# Side-chain swaps in a nanobody against a Shewanella DUF1801 protein

A leucine at the end of a target helix sat at the heart of this site, with the nanobody's framework and CDR2 gathered around it. The target was a DUF1801 domain-containing protein from Shewanella. All structures and outcomes here were computed, and real binding may differ.

Target: MKAELSPEIAERIKEYPPAARDRLKFLLVRITATALALGKESVTQALKWGEPSFVVSGGTPVRFGWNPSFPDSVFLYVHCSSRIIDTLREVTPGLTTLHGNRAIELPINLPWPESDIDTFLTLALDYHQRKHLPLLGL

Starting nanobody: QVQLQESGGGLVQAGGSLRLSCAASGTISSIRFMGWYRQAPGKEREFVATIIGGGLTRYADSVKGRFTISRDNAKNTVYLQMNSLKPEDTAVYYCAVILPTDTYIRYWGQGTQVTVSS

In silico complex, binder last:
């Protein structure tokens, strides 16, 4: 399974600072490893409203955003009705900056809580098997 | 460098149960994902079950409700409890480890044979 950004995404993120581009590349490798662990065959890459979006069969999309109004952060988004952010509030103490029901804020230049990121990605990529379970099966 | 050692395969009658084990050793501090695959004669290797750090699990549809994956973190060992076995579960079962930087599965056990007779 390839962990390379699609040409469409690679072109779009030229407007991002280099550090944010590096975080997206890190995230794609992590998404690929999680997809592999879940027995998925491929990761679909797209732009959704100008933002990189990643999804696997049986999952819900993960979107990545950078915004010049928050230059030191990147954002990971999921669908607001998914209950993923609310579940993370209960179970992942390392994800300290969660916005509403749809976003995780992560620092560009500080270490990420990698095991909590893997938990988030698992919930998103395995979403449809989990969506009816208490705490999404956690 | 990760080494995987599987055990627990064998011959069993349909409806019976087996428990597979897979112990990981070597450079294991970054292991996040452990799982089971199987390969029947003349078929491609297929996903069976995975367990992810923190205890999250996923199962292939063909085994859901019958198989349970679990992990003993102190022993770095994953287990596959297989209940209500059917002849179509006959296969070589492989343990796999996926590191958080892997883009393909590169750490496999040697396999353990499971044979289910009718």
């Amino acid at each position: 399974m390839k962990a390379e950004l699609s040409p469409e995404i690679a072109e779009r993120i030229k407007e991002y600072p280099p550090a944010a581009r590096d975080r997206l590349k890190f995230l794609l490798v992590r998404i690929t490893a999680t997809a592999l662990a879940l027995g998925k065959e491929s990761v679909t890459q797209a732009l959704k409203w100008g933002e990189p979006s990643f999804v696997v069969s049986g999952g819900t999309p993960v979107r990545f955003g950078w915004n010049p109004s928050f230059p030191d952060s990147v954002f990971l988004y999921v669908h607001c009705s998914s209950r993923i952010i609310d579940t993370l509030r209960e179970v992942t103490p390392g994800l300290t900056t969660l916005h509403g029901n749809r976003a995780i804020e992560l620092p560009i230049n500080l270490p990420w809580p990698e095991s909590d990121i893997d938990t988030f990605l698992t919930l998103a990529l395995d979403y449809h098997q989990r969506k009816h379970l208490p705490l999404l099966g956690l | 460098q990760v080494q995987l050692q599987e055990s627990g395969g064998g011959l069993v009658q349909a409806g019976g149960s087996l428990r597979l084990s897979c112990a990981a050793s070597g450079t294991i501090s970054s292991i996040r994902f452990m799982g089971w695959y199987r390969q029947a004669p003349g078929k491609e290797r297929e996903f069976v079950a995975t367990i992810i750090g923190g205890g999250l699990t996923r199962y292939a549809d063909s085994v859901k409700g019958r198989f349970t994956i679990s992990r003993d973190n102190a022993k770095n060992t994953v287990y596959l409890q297989m209940n209500s076995l059917k002849p179509e579960d006959t296969a070589v079962y492989y343990c796999a480890v996926i590191l958080p930087t892997d883009t393909y599965i590169r750490y496999w056990g040697q396999g353990t044979q499971v044979t289910v007779s009718s």

Numbering runs sequentially along each chain, without antibody conventions. Each variant was compared with the working design, meaning the best so far.

## Methionine in place of Thr103

In CDR3, Thr103 touched target Ala3 and Thr32 and shared a backbone hydrogen bond with Met1. Methionine's predicted effect was strongly negative. No reliable binding arrangement emerged, perhaps because the longer side chain lacked room.

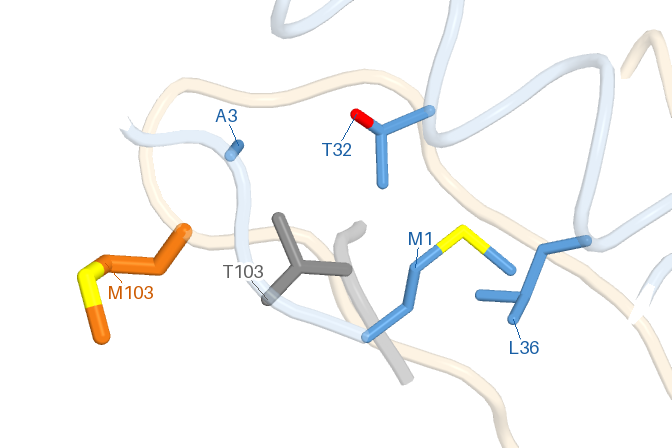
Methionine (orange) in place of Thr103 (gray), overlaid on the earlier pose near target Met1, Ala3 and Thr32 (blue). These views use one predicted model apiece and draw its polar contacts as dashes; the text counts only contacts that most of the models share.

## Glutamate in place of Arg32, arginine in place of Leu56

Arg32 in CDR1 formed a salt bridge with target Asp118, touched Ser115 and lay near the like-charged Arg30. Leu56 in CDR2 rested against target Thr119, Thr122 and Leu138. Together, the swaps had a large negative predicted effect, leaving the pose uncertain. Repulsion from Asp118 or charge in a greasy contact could have been responsible.

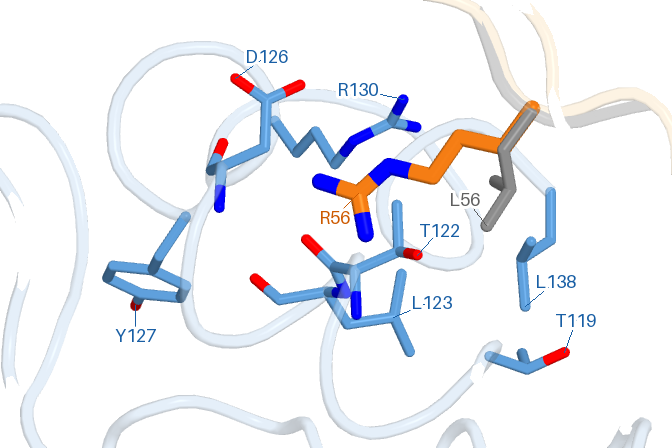
Arginine at 56, overlaid on the earlier pose near target Thr119, Thr122 and Leu138.

## Alanine in place of Ile105

Ile105 in CDR3 had no lasting target contact. The predicted effect of alanine was negative, and the complex lost its defined pose. Contacts did not explain this; isoleucine may have supported the loop.

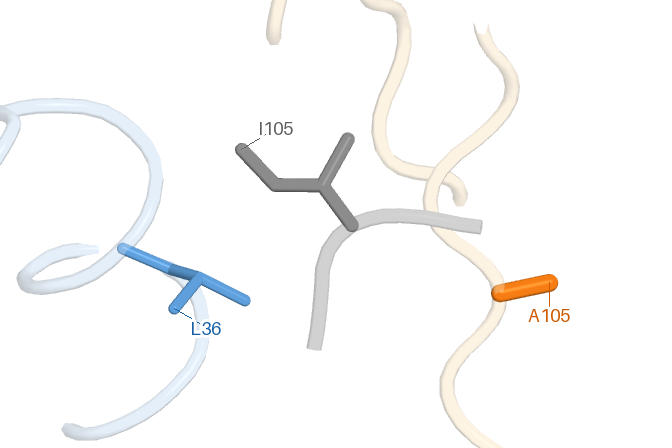
Alanine at 105, overlaid on the earlier pose near target Leu36.

## Tryptophan in place of Leu56

This swap put a large ring where leucine met target Thr119, Thr122 and Leu138. Its predicted effect was negative. The nanobody could not be placed reliably, suggesting that greasiness alone was insufficient and shape mattered.

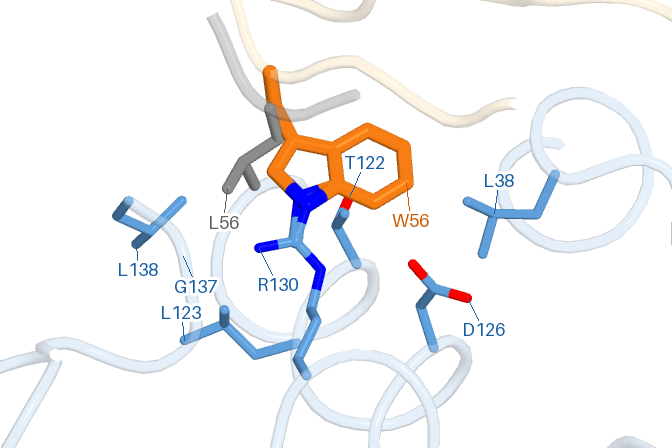
Tryptophan at 56 with target Thr122, Leu123 and Leu138.

## Leucine in place of Arg58

Arg58 in CDR2 lay against target Leu38, hydrogen-bonded to its backbone and formed a salt bridge with Asp126, despite nearby Lys40. With leucine, the predicted effect was strongly negative. No dependable pose remained, probably because leucine could supply neither polar interaction.

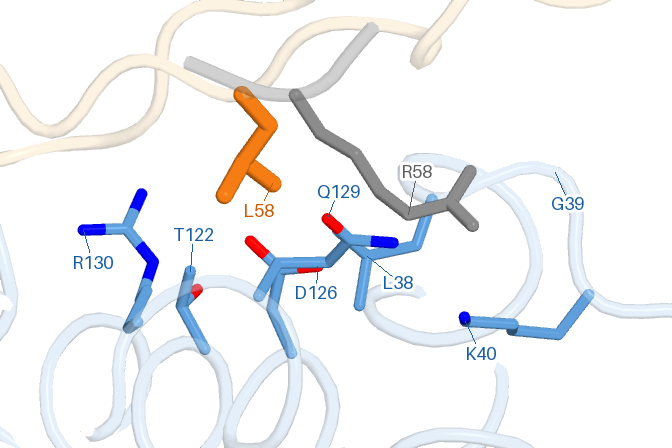
Leucine at 58 with target Leu38, Lys40 and Asp126.

## Valine in place of Phe33

The ring of Phe33 in CDR1 covered target Thr34 and Ala37. Valine had a large negative predicted effect and left the docking unresolved. It was probably too short to cover that stretch of helix.

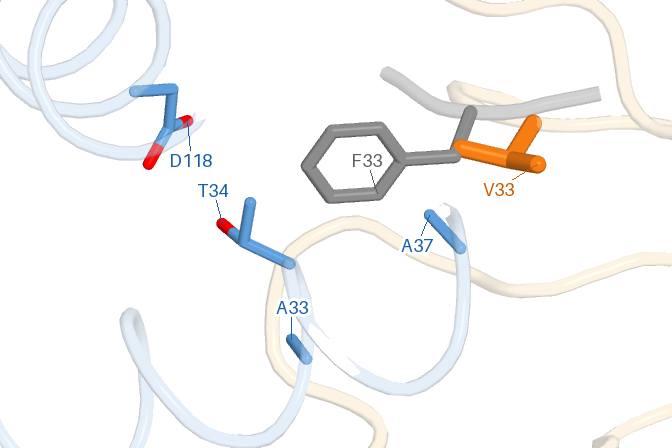
Valine at 33 with target Thr34 and Ala37.

## Asparagine in place of Arg32

This swap removed the charge paired with target Asp118 and shortened the side chain touching Ser115. The predicted effect was negative, with no trustworthy pose. Reaching an acidic partner seemingly outweighed any repulsion from target Arg30.

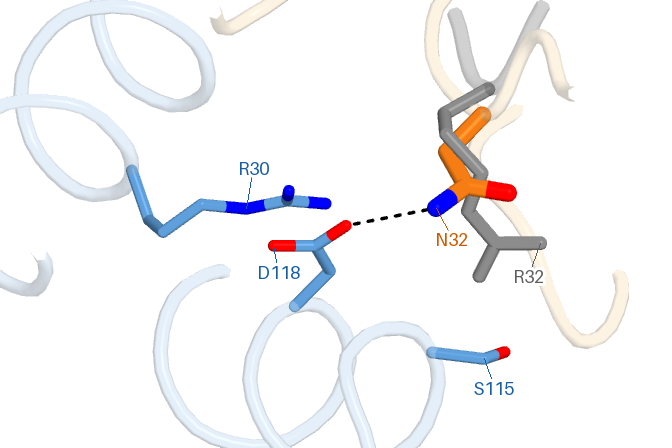
Asparagine at 32 with target Arg30, Ser115 and Asp118.

## Leucine in place of Arg106

Arg106 in CDR3 made no persistent target contact. Leucine's predicted effect was positive, and this variant became the working design.

Leu106 also lacked steady contacts, but binder Tyr104 took over the hydrogen bond to target Met1 from Thr103, which also left Thr32. Binder Ile52 gained contact with target Ala37. The benefit was probably indirect, through CDR3 resettling.

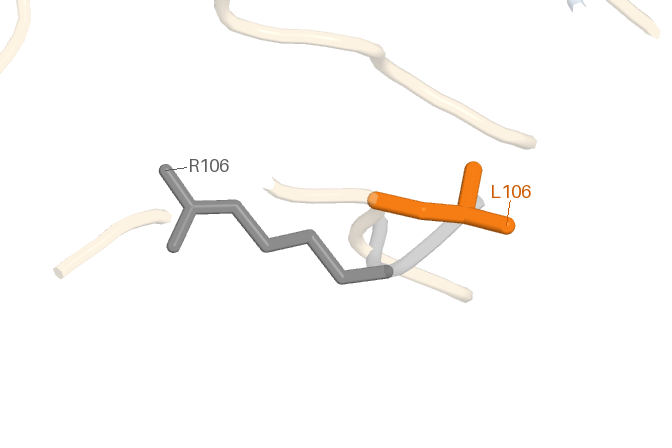
Leucine in place of Arg106, with no target residue close enough to draw.

## Leucine in place of Ile52

Ile52 in CDR2 now touched target Ala37 and Leu38. Its isomer leucine gave a negative predicted effect.

Leu52 kept both contacts and added Thr122, while the backbones of binder Gly53 and Gly54 gained hydrogen bonds. However, binder Thr50 lost contact with target Leu38, and Arg58 lost its bond to that residue's backbone. Loosening around Leu38 may have outweighed the gains.

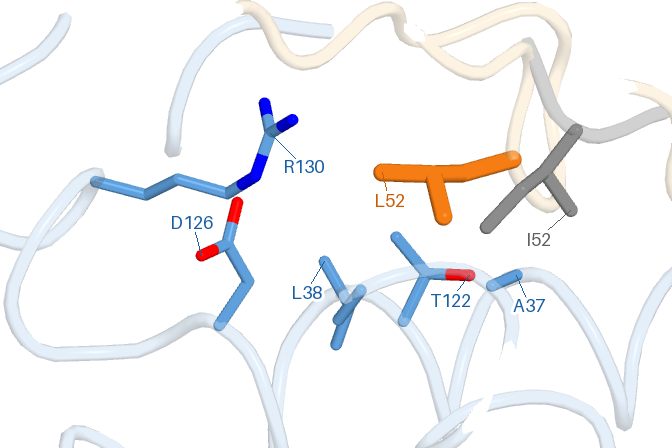
Leucine at 52 with target Ala37, Leu38 and Thr122.

## Isoleucine in place of Pro100

Pro100 in CDR3 leaned on target Arg30. For isoleucine, the predicted effect was strongly positive, and the swap was kept.

Ile100 touched both Arg30 and Ala33. Binder Tyr104 also reached Ala33 as Ile98 left it, and Ile52 shifted from Ala37 and Leu38 to Thr122. A larger hydrophobic side chain, free of proline's backbone constraint, likely fitted the helix better.

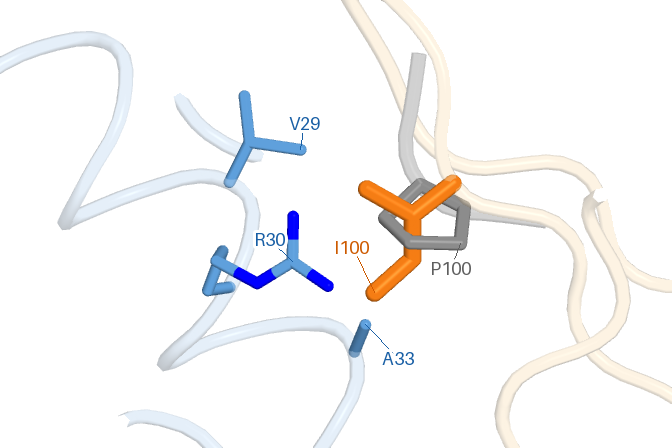
Isoleucine at 100 with target Val29, Arg30 and Ala33.

## Arginine in place of Ile52, tryptophan in place of Arg58

Ile52 touched target Thr122, while Arg58 held Asp126 and Leu38. The pair's predicted effect was strongly negative.

Arg52 hydrogen-bonded to target Thr119 and the Asp118 backbone, and Trp58 lay against Leu38, Thr122 and Asp126. The Asp126 salt bridge vanished, as did backbone bonds to Leu38 and, from binder Thr50, to Ala37. Those losses plausibly dominated, though neither swap was isolated.

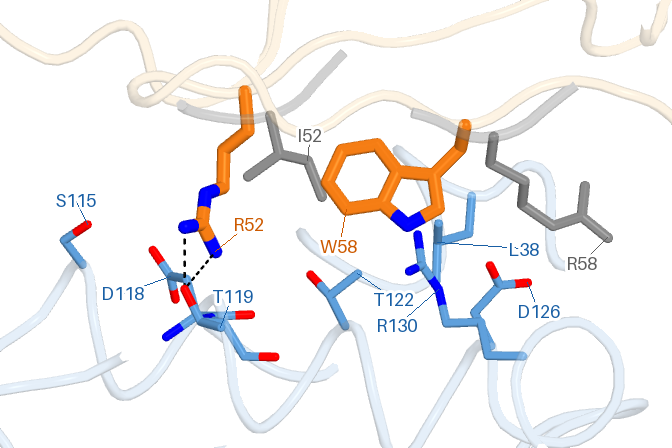
Arginine at 52 and tryptophan at 58 with target Leu38, Asp118, Thr119 and Asp126.

## Histidine in place of Ile52

Here the side chain touching target Thr122 changed alone. The predicted effect was positive, so histidine joined the working design.

His52 rested against target Asp118 and hydrogen-bonded to Thr119, although binder Phe33 lost contact with target Ala33. A compact polar ring apparently suited these polar neighbors better than isoleucine or leucine.

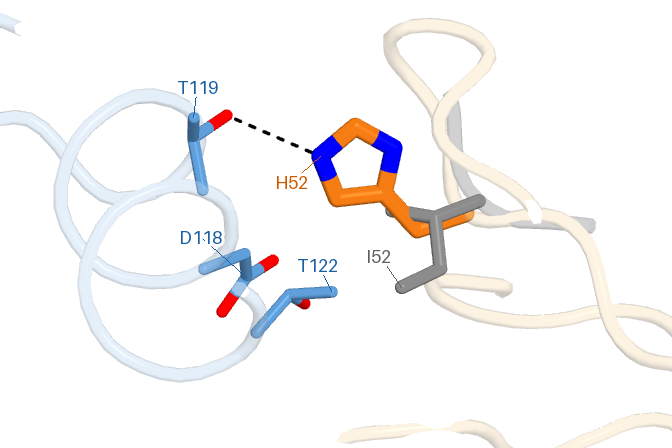
Histidine at 52 with target Asp118, Thr119 and Thr122.

## Lysine in place of Leu56

Leu56 now sat against target Thr122 and Leu138. Lysine brought a large negative predicted effect and no convincing pose. Its charge was probably unwelcome in this largely hydrophobic contact.

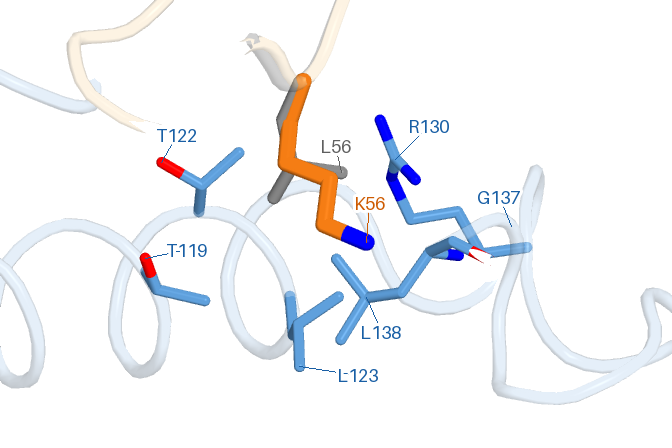
Lysine at 56, overlaid on the earlier pose near target Thr122, Arg130 and Leu138.

## Methionine in place of Leu56, valine in place of Ile100

Leu56 touched target Thr122 and Leu138, and Ile100 spanned Arg30 and Ala33. Combined, these conservative swaps had a strongly negative predicted effect.

Met56 added contacts with target Thr119 and Leu123, while Val100 no longer reached Ala33. That lost contact or methionine's flexibility may have hurt, but the two could not be separated.

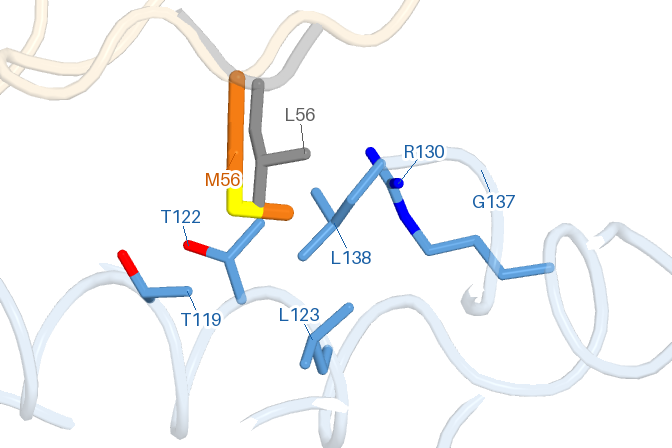
Methionine at 56 with target Thr119, Thr122, Leu123 and Leu138.

## Asparagine in place of Gly54, lysine in place of Arg58

Gly54 in CDR2 had no stable target contact, and Arg58 still engaged target Leu38 and Asp126. The predicted effect was positive, and both swaps were carried forward.

Asn54 hydrogen-bonded to target Ser115 and Thr119. Lys58 kept the Asp126 salt bridge but not the Leu38 backbone bond. Binder His52 switched its hydrogen bond from Thr119 to Asp118, which lost its salt bridge with Arg32, and binder Lys64 lost a bond to target Gln129. The new polar network may have helped, though neither swap could take the credit alone.

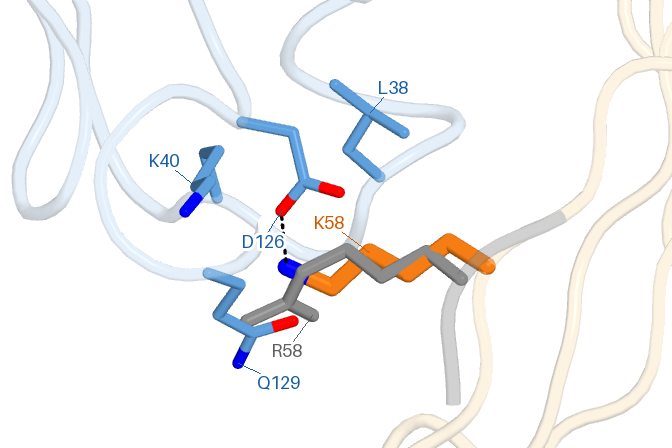
Lysine at 58 with target Leu38, Lys40 and Asp126.

## Leucine in place of Thr57

Thr57 in CDR2 hydrogen-bonded through its backbone to target Arg130. Leucine's predicted effect was about neutral, and threonine stayed. The bond survived, presumably because it needed no particular side chain, and binder Lys58 gained one to the target's Leu38 backbone.

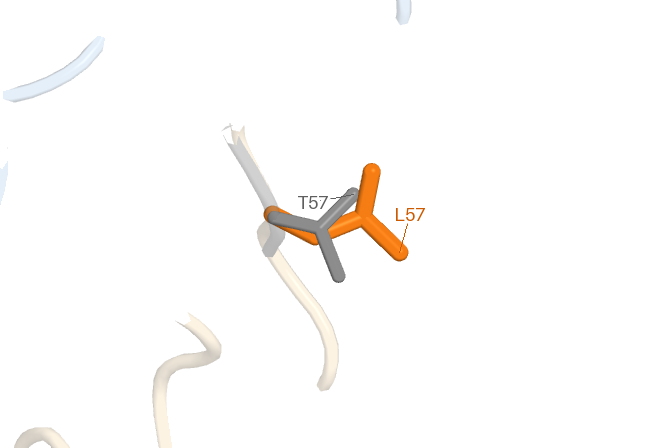
Leucine in place of Thr57, with no target residue close enough to draw.

## Threonine in place of Ile98

Ile98 in CDR3 nestled against target Leu36 and Ala37. With threonine, the predicted effect was strongly negative and the pose became uncertain. A smaller, polar side chain probably matched this hydrophobic patch poorly.

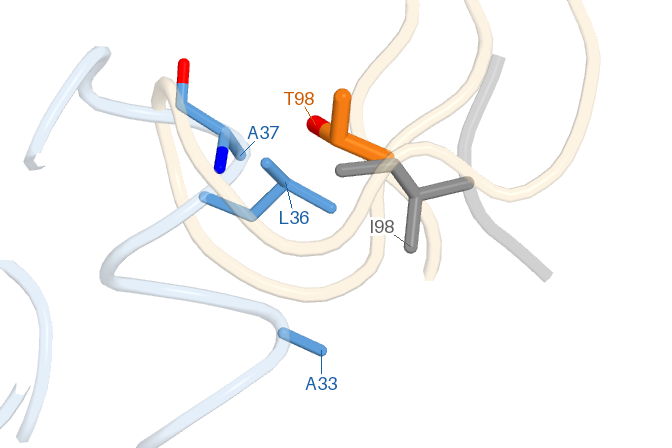
Threonine at 98, overlaid on the earlier pose near target Ala33, Leu36 and Ala37.

## What the predictions favored

The best design carried His52, Asn54, Lys58, Ile100 and Leu106. It was predicted to be far better than the start, with a confidently modelled interface.

Final nanobody: QVQLQESGGGLVQAGGSLRLSCAASGTISSIRFMGWYRQAPGKEREFVATIHGNGLTKYADSVKGRFTISRDNAKNTVYLQMNSLKPEDTAVYYCAVILITDTYILYWGQGTQVTVSS

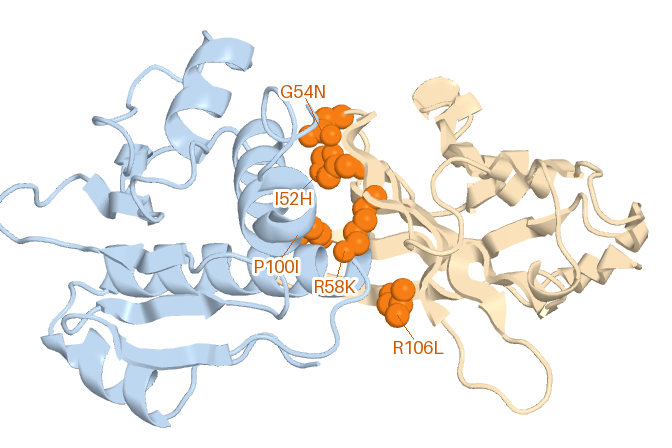
The final complex, with the target pale blue, the binder pale orange and changed side chains as orange spheres.

Along the target helix from Arg30 to Leu38, the predictions favored substantial hydrophobic side chains: binder Phe33, Ile98 and Ile100. Binder Tyr104 lay there too, Leu106 ultimately touched target Leu36, and Tyr37 and Thr50 hydrogen-bonded to the helix backbone.

On the other helix, they favored compact hydrogen-bonding residues at binder positions 52 and 54, facing target Ser115, Asp118 and Thr119. Positive charge was preferred at 58, opposite Asp126, and at 32, which finally paired with Glu114. Leucine remained the choice at 56, against Thr122 and Leu138.

The changes to avoid were shrinking binder positions 33, 98 or 105, removing the positive charge at 32 or 58, putting methionine at 103, and adding charge or a bulky ring at 56.